The surface this minibinder covers on its target, a DUF2690 domain-containing protein from Streptomyces, has two parts. One is an extended stretch near the N-terminus, where basic residues lead into alanines and valines. The other is a patch of aromatic and aliphatic side chains on the folded domain.

Target sequence: MAFSSTAKRAAVVAASTLALALGMTGTSHALARDGVDPNASGCSSDAFTARQAHILDRDGRTYIGVVELRYSPSCRTTWVRVQGDQPYLHGKVQRTQDYAQQECGSVDYSASLGQYYCFSPMLNDAGYTSYAFGYEVRNGVVSNEAITTIY

Starting binder: MESYEVKGIKITAERKDGKLVMSLEADEDVTPQEVARALMSFARSLGSPESFNAAAMVYQAYLEEEAKK

Predicted structure:
Amino acid sequence: MAFSSTAKRAAVVAASTLALALGMTGTSHALARDGVDPNASGCSSDAFTARQAHILDRDGRTYIGVVELRYSPSCRTTWVRVQGDQPYLHGKVQRTQDYAQQECGSVDYSASLGQYYCFSPMLNDAGYTSYAFGYEVRNGVVSNEAITTIY
Amino acid sequence: MESYEVKGIKITAERKDGKLVMSLEADEDVTPQEVARALMSFARSLGSPESFNAAAMVYQAYLEEEAKK
């Protein structure tokens, strides 16, 4: 481990791999429950937040919201939920093995939470891993992005 | 090879042997939030699902390295 006088941290990335050749030839394929609503399916009934991260303004300190990687043990599915003070919320969940994605739908307001929120359809996560990211878009400019760790 | 550099952060990506290889270098006074923003900005500029996946993997490796301190 070599260090300069300016003290730096380096993260060496294991190469991001293309999807496995078998059954995933260059495109993401829908798995069972991919794209299904977590509430209508009943999967949200036992869901918990497996990972989360704060969405901060460009100043790096002003709270905007939170991105959550939601997981249902009974369904073995995952989705993204984003909550925040403003309606400009966006989020995506991605399965790491084949890059399948689902995006937050319409942003609604929760009076009980006092916050805006959106959530995505599910991805099948049985035997897979996923992560989520969340952000705001104002006047066509993407600002503040947060990403969870992988679950 | 593509690269992205902002105050105290340098990110590179290149395709080697069919794989997207991404690396991150960040000064110690850079916050995880700044690293995440830089990684997501770079991934968006590349525009592929692979690039976002690589950014997430690099971010996790960075956080694991931070936890050792």

All structures and effects here come from comparing computed models, and none was measured. At the start, the binder's third strand pairs with the target's backbone at Arg9 and Ala11, while its two helices cover target residues including Tyr99, Tyr131, Phe133 and Ile147. Every substitution is made in the binder, on the best design so far, which we call the template.

## Mutant 1: Y59L

Binder Tyr59, in the second helix, rests against target Ile147. Does Y59L cost us any binding? Yes, the predicted loss is large. The mutant cannot be placed reliably on the target, perhaps because leucine lacks the ring's reach and broad face.

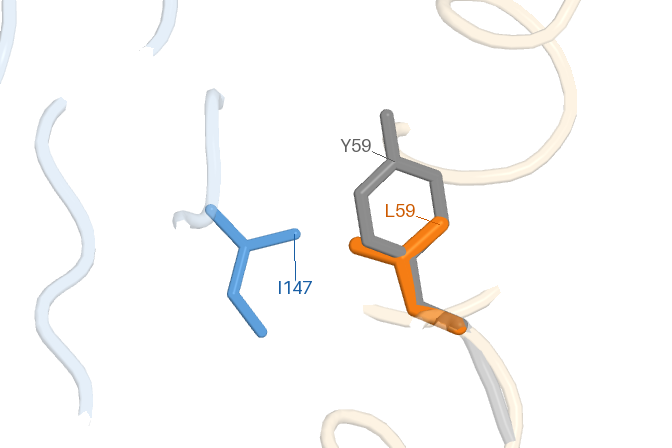
Y59L is overlaid on the template's pose, with the old side chain in gray, the new one in orange and target Ile147 in blue. These views use one predicted model apiece and draw its polar contacts as dashes; a bond that most other predictions lack is treated as absent in the text.

## Mutant 2: P49T and A56I

In the same helix, Pro49 lies against target Tyr99 and makes a backbone hydrogen bond to target Gln94, while Ala56 touches target Tyr131. How does P49T with A56I fare? It is predicted to bind less well, and its position becomes uncertain. Isoleucine may crowd the tyrosine, but losing the rigid proline could matter too.

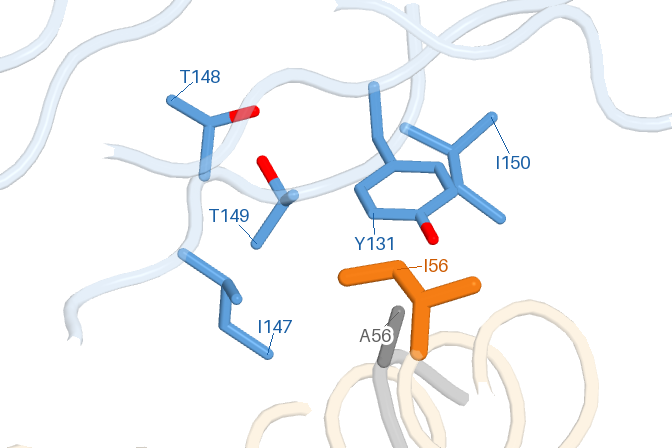
A56I is shown with target Tyr131 and Ile147 through Ile150.

## Mutant 3: A56L

Does A56L alone, enlarging the methyl group that meets target Tyr131, weaken or strengthen the association? The models say it weakens it. No dependable binding arrangement emerges, which suggests that the helix sits too close to the target here to accommodate leucine.

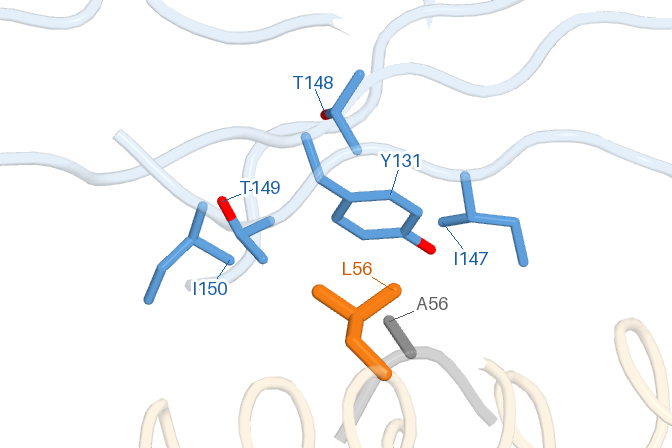
A56L appears beside target Tyr131, Ile147 and Ile150.

## Mutant 4: D27L and Y62T

Asp27, in the binder's third strand, grazes target Ala7, Lys8 and Arg9, and Tyr62, in its second helix, grazes target Arg9 and Ala11. What is the verdict on D27L with Y62T? Very unfavourable: predicted binding falls steeply, and the complex is poorly defined. An acid and an aromatic ring both suit basic neighbours, so either loss could be responsible.

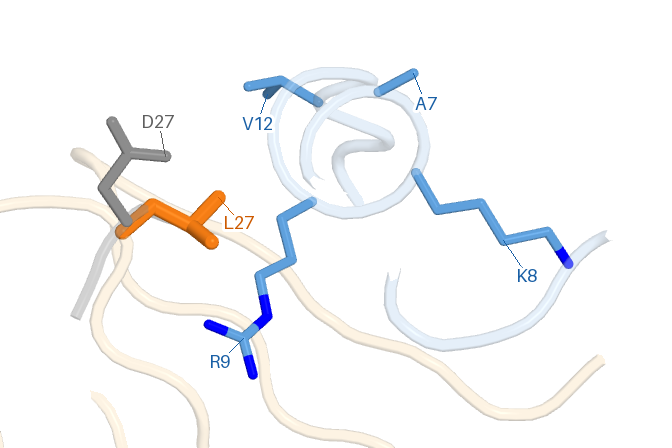
D27L is drawn with target Ala7, Lys8, Arg9 and Val12.

## Mutant 5: T12V

Binder Thr12, in the second strand, has no consistent contact with the target. Does T12V cost anything? No, it brings a large predicted gain, and this mutant becomes the template.

Valine makes no consistent contact either, and the model actually loses the backbone hydrogen bonds from binder Leu24, Ala26 and Glu28 to target Ala11, Arg9 and Ala7. The contacts therefore do not explain the gain. Valine keeps threonine's branched, strand-friendly shape while replacing a hydroxyl with a methyl, so it may stabilize the binder's own fold.

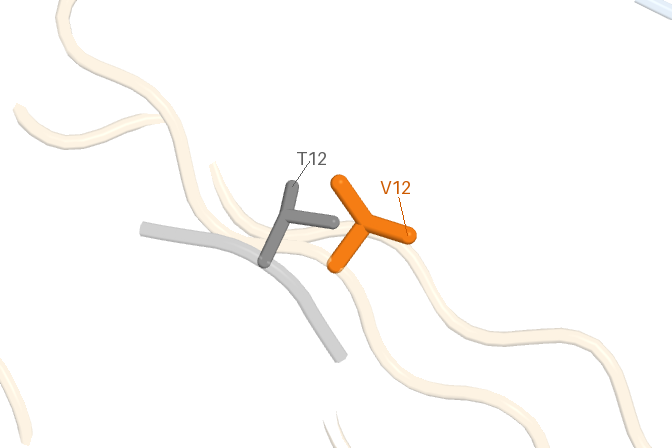
T12V is shown with no target residue near enough to draw.

## Mutant 6: E28K and N53H

Binder Glu28, in a loop, touches target Lys8, and binder Asn53, in the second helix, sits against target Thr96 and Tyr99. How does E28K with N53H compare with the new template? It fares far worse in the prediction.

Histidine keeps both neighbours, and the new residues form backbone hydrogen bonds, Lys28 to target Arg9 and His53 to target Tyr131. Binder Ala26 and Glu66 also regain contact with that arginine, so the contacts offer little explanation. Positive charge beside a basic stretch, or histidine's bulk, may be the cost.

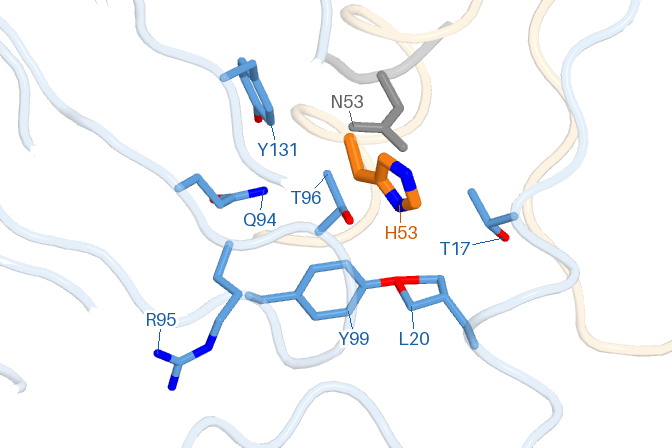
N53H is shown with target Gln94, Thr96, Tyr99 and Tyr131.

## Mutant 7: E50V and N53I

Binder Glu50 and Asn53 both lean on target Tyr99, with the asparagine also touching target Thr96. Do E50V and N53I weaken or strengthen the association? They are predicted to weaken it greatly, leaving no well-defined complex. Both new side chains branch close to the backbone, which helices tend to dislike, and both remove polar groups.

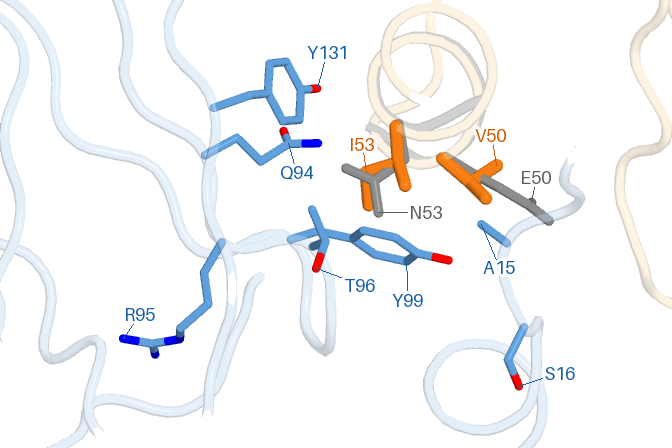
N53I and E50V are overlaid on the template's pose near target Thr96, Tyr99 and Tyr131.

## Mutant 8: F52W and N53H

Binder Phe52 meets target Phe133 and makes a backbone hydrogen bond to target Tyr131, while its neighbour Asn53 touches target Thr96 and Tyr99. What verdict do F52W and N53H earn? Unfavourable, with a large drop in computed binding.

Those contacts all survive, and binder Asp27 adds one with target Thr6, so the cause is unclear. Larger rings may fit less comfortably. N53H has now appeared in two poor mutants, though never alone.

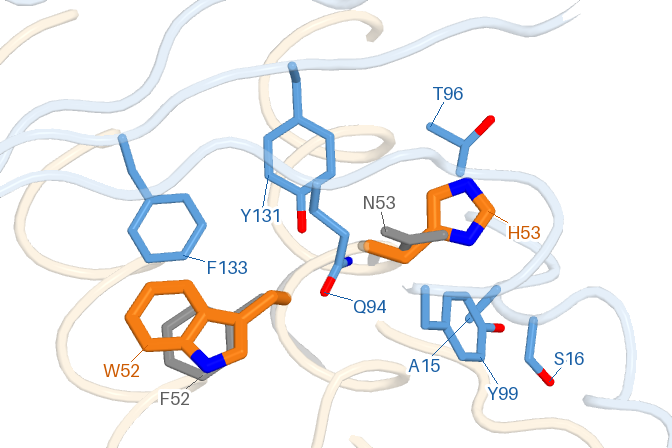
F52W and N53H appear with target Thr96, Tyr99, Tyr131 and Phe133.

## Mutant 9: M22V and F52Q

Binder Met22, in the third strand, brushes target Ala11 through Val13, and binder Phe52 rests on target Phe133. Is there a price for M22V with F52Q? Yes, a heavy one in predicted binding.

Val22 gains backbone pairing with target Val13. Gln52 keeps the backbone bond to target Tyr131 and adds a hydrogen bond to target Gln101, but the Phe133 contact disappears. Polar bonds may be poor compensation for aromatic packing, although M22V could share the blame.

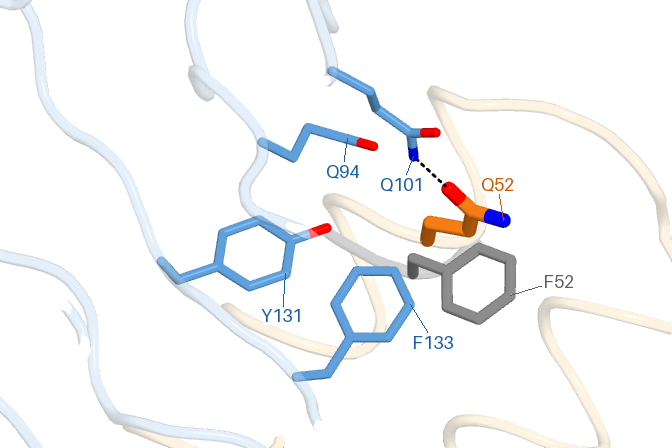
F52Q is drawn with target Gln94, Gln101, Tyr131 and Phe133.

## Mutant 10: L63N

Binder Leu63, in the second helix, only just reaches target Thr149. How does L63N fare? Far worse, according to the models, which cannot settle on a placement. So light a contact hardly explains that, but asparagine is a poor helix former and may unsettle this segment.

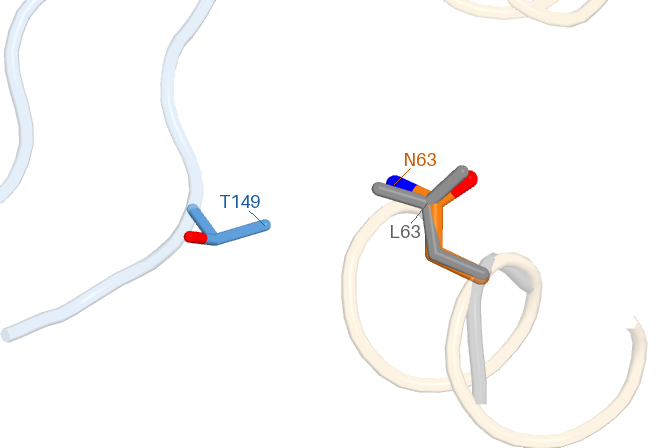
L63N is overlaid on the template's pose beside target Thr149.

## Mutant 11: K10Y

Binder Lys10, in the second strand, makes no lasting contact with the target. Does K10Y loosen or tighten the association? It is expected to loosen it greatly, and the binder's position becomes unreliable. The contacts give no reason, though trading a charge for an aromatic ring might disturb the binder itself.

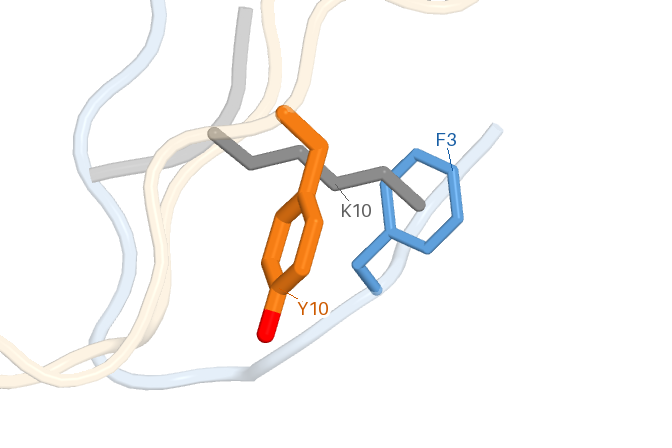
K10Y is overlaid on the template's pose with target Phe3.

## Mutant 12: M57S

Binder Met57, in the second helix, lightly touches target Val13 and Ile150. What should we make of M57S? It is unfavourable, as predicted binding goes down. Serine holds no consistent contact, probably because it is too short and polar to engage these hydrophobic neighbours.

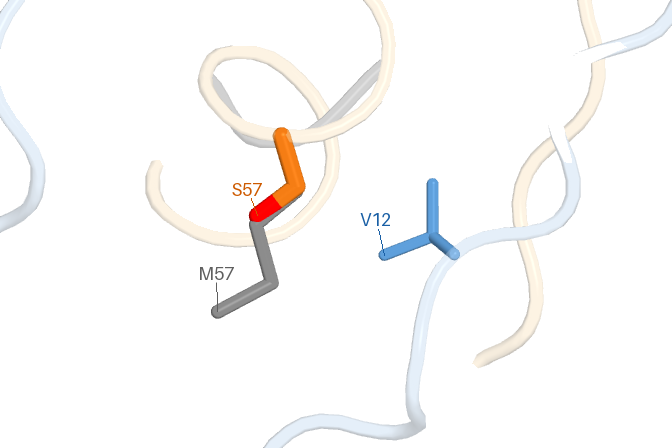
M57S is shown near target Val12, with the template laid onto the mutant's pose.

## Mutant 13: A56V

Does A56V, a modest enlargement of the binder alanine facing target Tyr131, cost us binding? Yes, the computed loss is large. Valine still touches the tyrosine and also reaches target Ile150, while binder Arg37 gains a hydrogen bond to target Asn144. These additions do not explain a loss, but a branched side chain may strain the helix or its close fit.

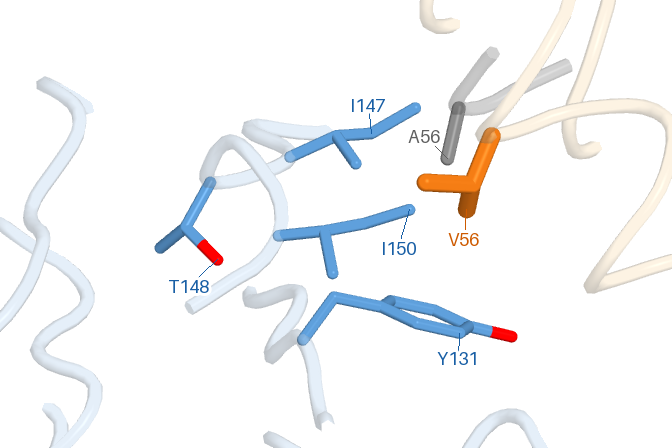
A56V appears with target Tyr131, Ile147, Thr148 and Ile150.

## Mutant 14: V21I and M40Y

Binder Val21, in the third strand, skims target Val12 and Ala14. Met40, in the binder's first helix, nestles against target Phe133, Glu145 and Ile147. How does V21I with M40Y stand against the template? Its predicted binding is worse.

Ile21 now presses on target Ala14, binder Leu20 and Met22 pair with the target's backbone, and binder Glu50 reaches target Thr17. Tyr40 keeps target Ile147 but exchanges Phe133 and Glu145 for Tyr131. Flexible methionine may fit this spot better than a rigid ring, though neither substitution is tested alone.

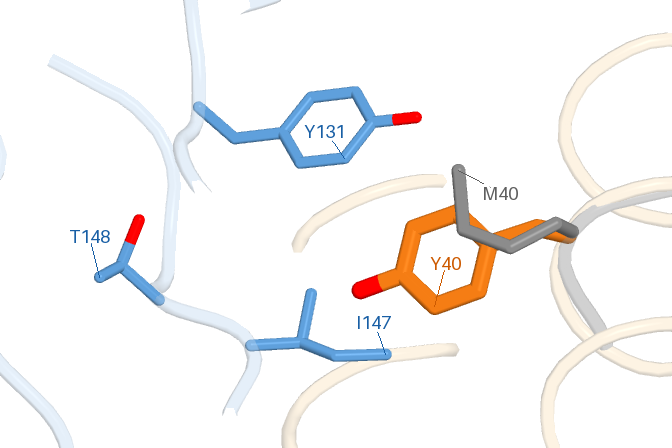
M40Y is shown near target Tyr131, Ile147 and Thr148, with the template laid onto the mutant's pose.

## Mutant 15: Q33N and L63A

Binder Gln33, in the first helix, lies against target Leu56, and binder Leu63 grazes target Thr149. Do Q33N and L63A weaken or strengthen the association? They are predicted to strengthen it, and both join T12V in the template.

The shorter side chains keep the same contacts, while binder Leu20, Met22 and Leu24 gain backbone hydrogen bonds with target Ala15, Val13 and Ala11. This longer strand pairing may help, although part of it also appears in the weaker mutant 14. Alanine favours helices, which could explain why position 63 accepts it and not asparagine. The credit cannot be divided between the two substitutions.

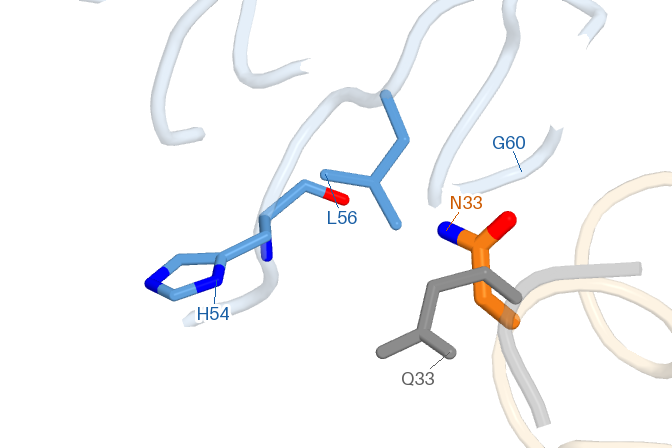
Q33N is drawn with target His54, Leu56 and Gly60.

## Mutant 16: K19R and E50V

Binder Lys19, in the third strand, brushes target Ala15 and Thr17, while binder Glu50 rests on target Tyr99. What is the verdict on K19R with E50V? Strongly unfavourable for predicted binding, with no trustworthy placement. Since K19R preserves the charge, E50V is the likelier suspect, but neither this mutant nor mutant 7 isolates it.

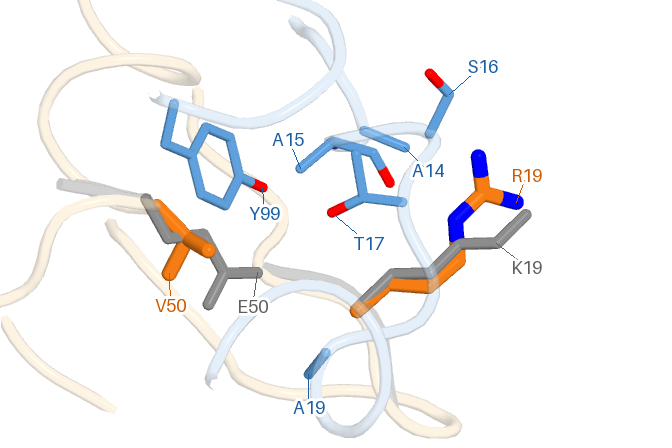
E50V and K19R are overlaid on the template's pose near target Ala15, Thr17 and Tyr99.

## Mutant 17: A56K

Binder Ala56 still sits against target Tyr131. Do we lose anything with A56K? Yes, predicted binding drops sharply, and the models find no clear way to seat the binder. Lysine probably brings too much bulk, along with a charge, to a snug hydrophobic site.

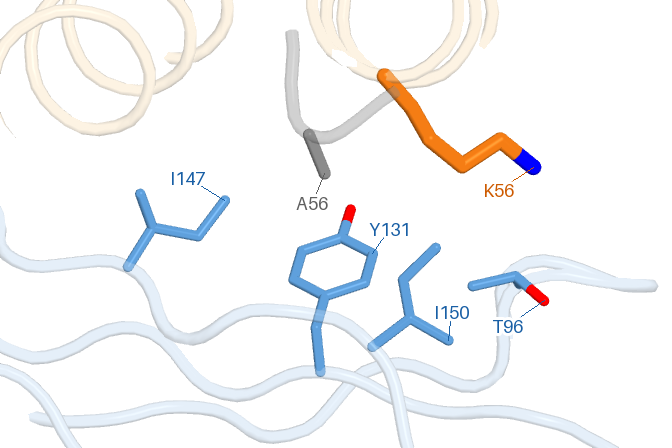
A56K appears with target Thr96, Tyr131, Ile147 and Ile150.

## Mutant 18: E25Y

Binder Glu25, in the third strand, lies alongside target Lys8. How does E25Y fare? Far worse in the computed comparison, and the geometry of the complex is uncertain. Removing a negative charge may reduce attraction to the target's basic stretch.

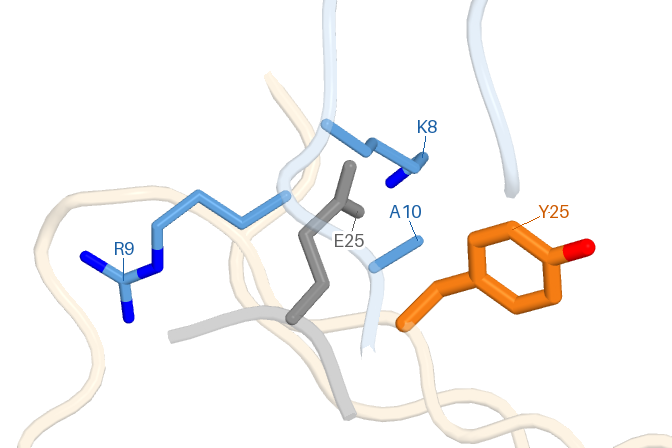
E25Y is shown with target Lys8, Arg9 and Ala10.

## Mutant 19: N53Y and K69Q

Binder Asn53 touches target Thr96 and Tyr99, and the binder's terminal Lys69 lies near the similarly charged target Arg9. Do N53Y and K69Q weaken or strengthen the association? The prediction is a much weaker one, with no settled arrangement. Removing a repulsion should help in principle, so the bulky tyrosine is the more plausible cause, though that remains an inference.

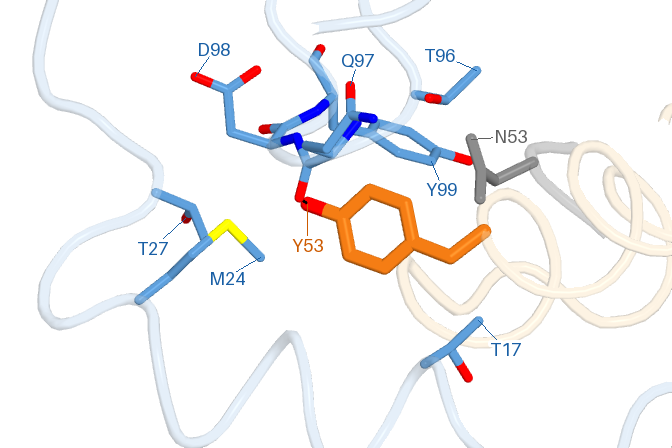
N53Y is drawn with target Thr96, Gln97, Asp98 and Tyr99.

## What this target wants from a binder

The best design carries T12V, Q33N and L63A. Its interface is modelled with confidence, and it is predicted to bind far better than the starting binder.

Final sequence: MESYEVKGIKIVAERKDGKLVMSLEADEDVTPNEVARALMSFARSLGSPESFNAAAMVYQAYAEEEAKK

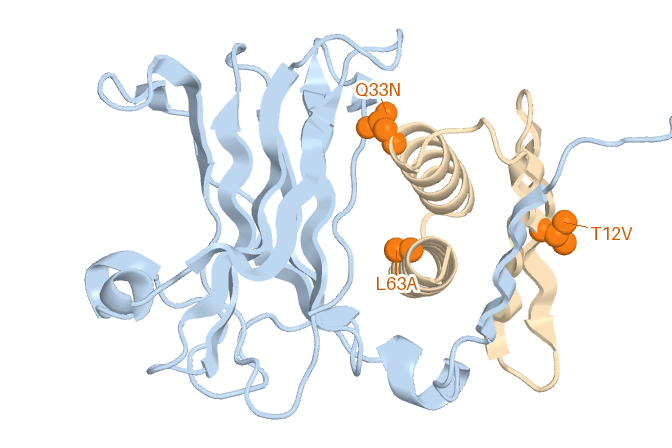
The final complex is shown with the target in pale blue, the binder in pale orange and the side chains from T12V, Q33N and L63A as orange spheres.

The predictions favour a binder whose residues 20 to 28 pair, backbone to backbone, with target Ala7 through Ala15. Acidic side chains seem to suit the basic end of that stretch: binder Glu25 and Asp27 meet target Lys8, while binder Glu66, joined by Tyr62, engages target Arg9. Every mutant that removes an acid at binder position 25, 27 or 28 is predicted to bind much worse.

On the folded domain, the models favour binder Phe52 against target Phe133, binder Tyr59 against target Ile147, and the flexible Met40 touching both. Nearby, binder Arg44 forms a salt bridge with target Glu145. Binder position 56, facing target Tyr131, does best as alanine, since every larger replacement tried loses ground. Binder Pro49, Glu50 and Asn53 are best kept around target Tyr99, although that evidence comes entirely from paired substitutions.

Away from the main contacts, the predictions favour residues suited to the binder's own structure, such as valine at strand position 12 and alanine at helix position 63. They argue against adding bulk or branching where the second helix meets the target, and against assuming that extra contacts alone make a better binder.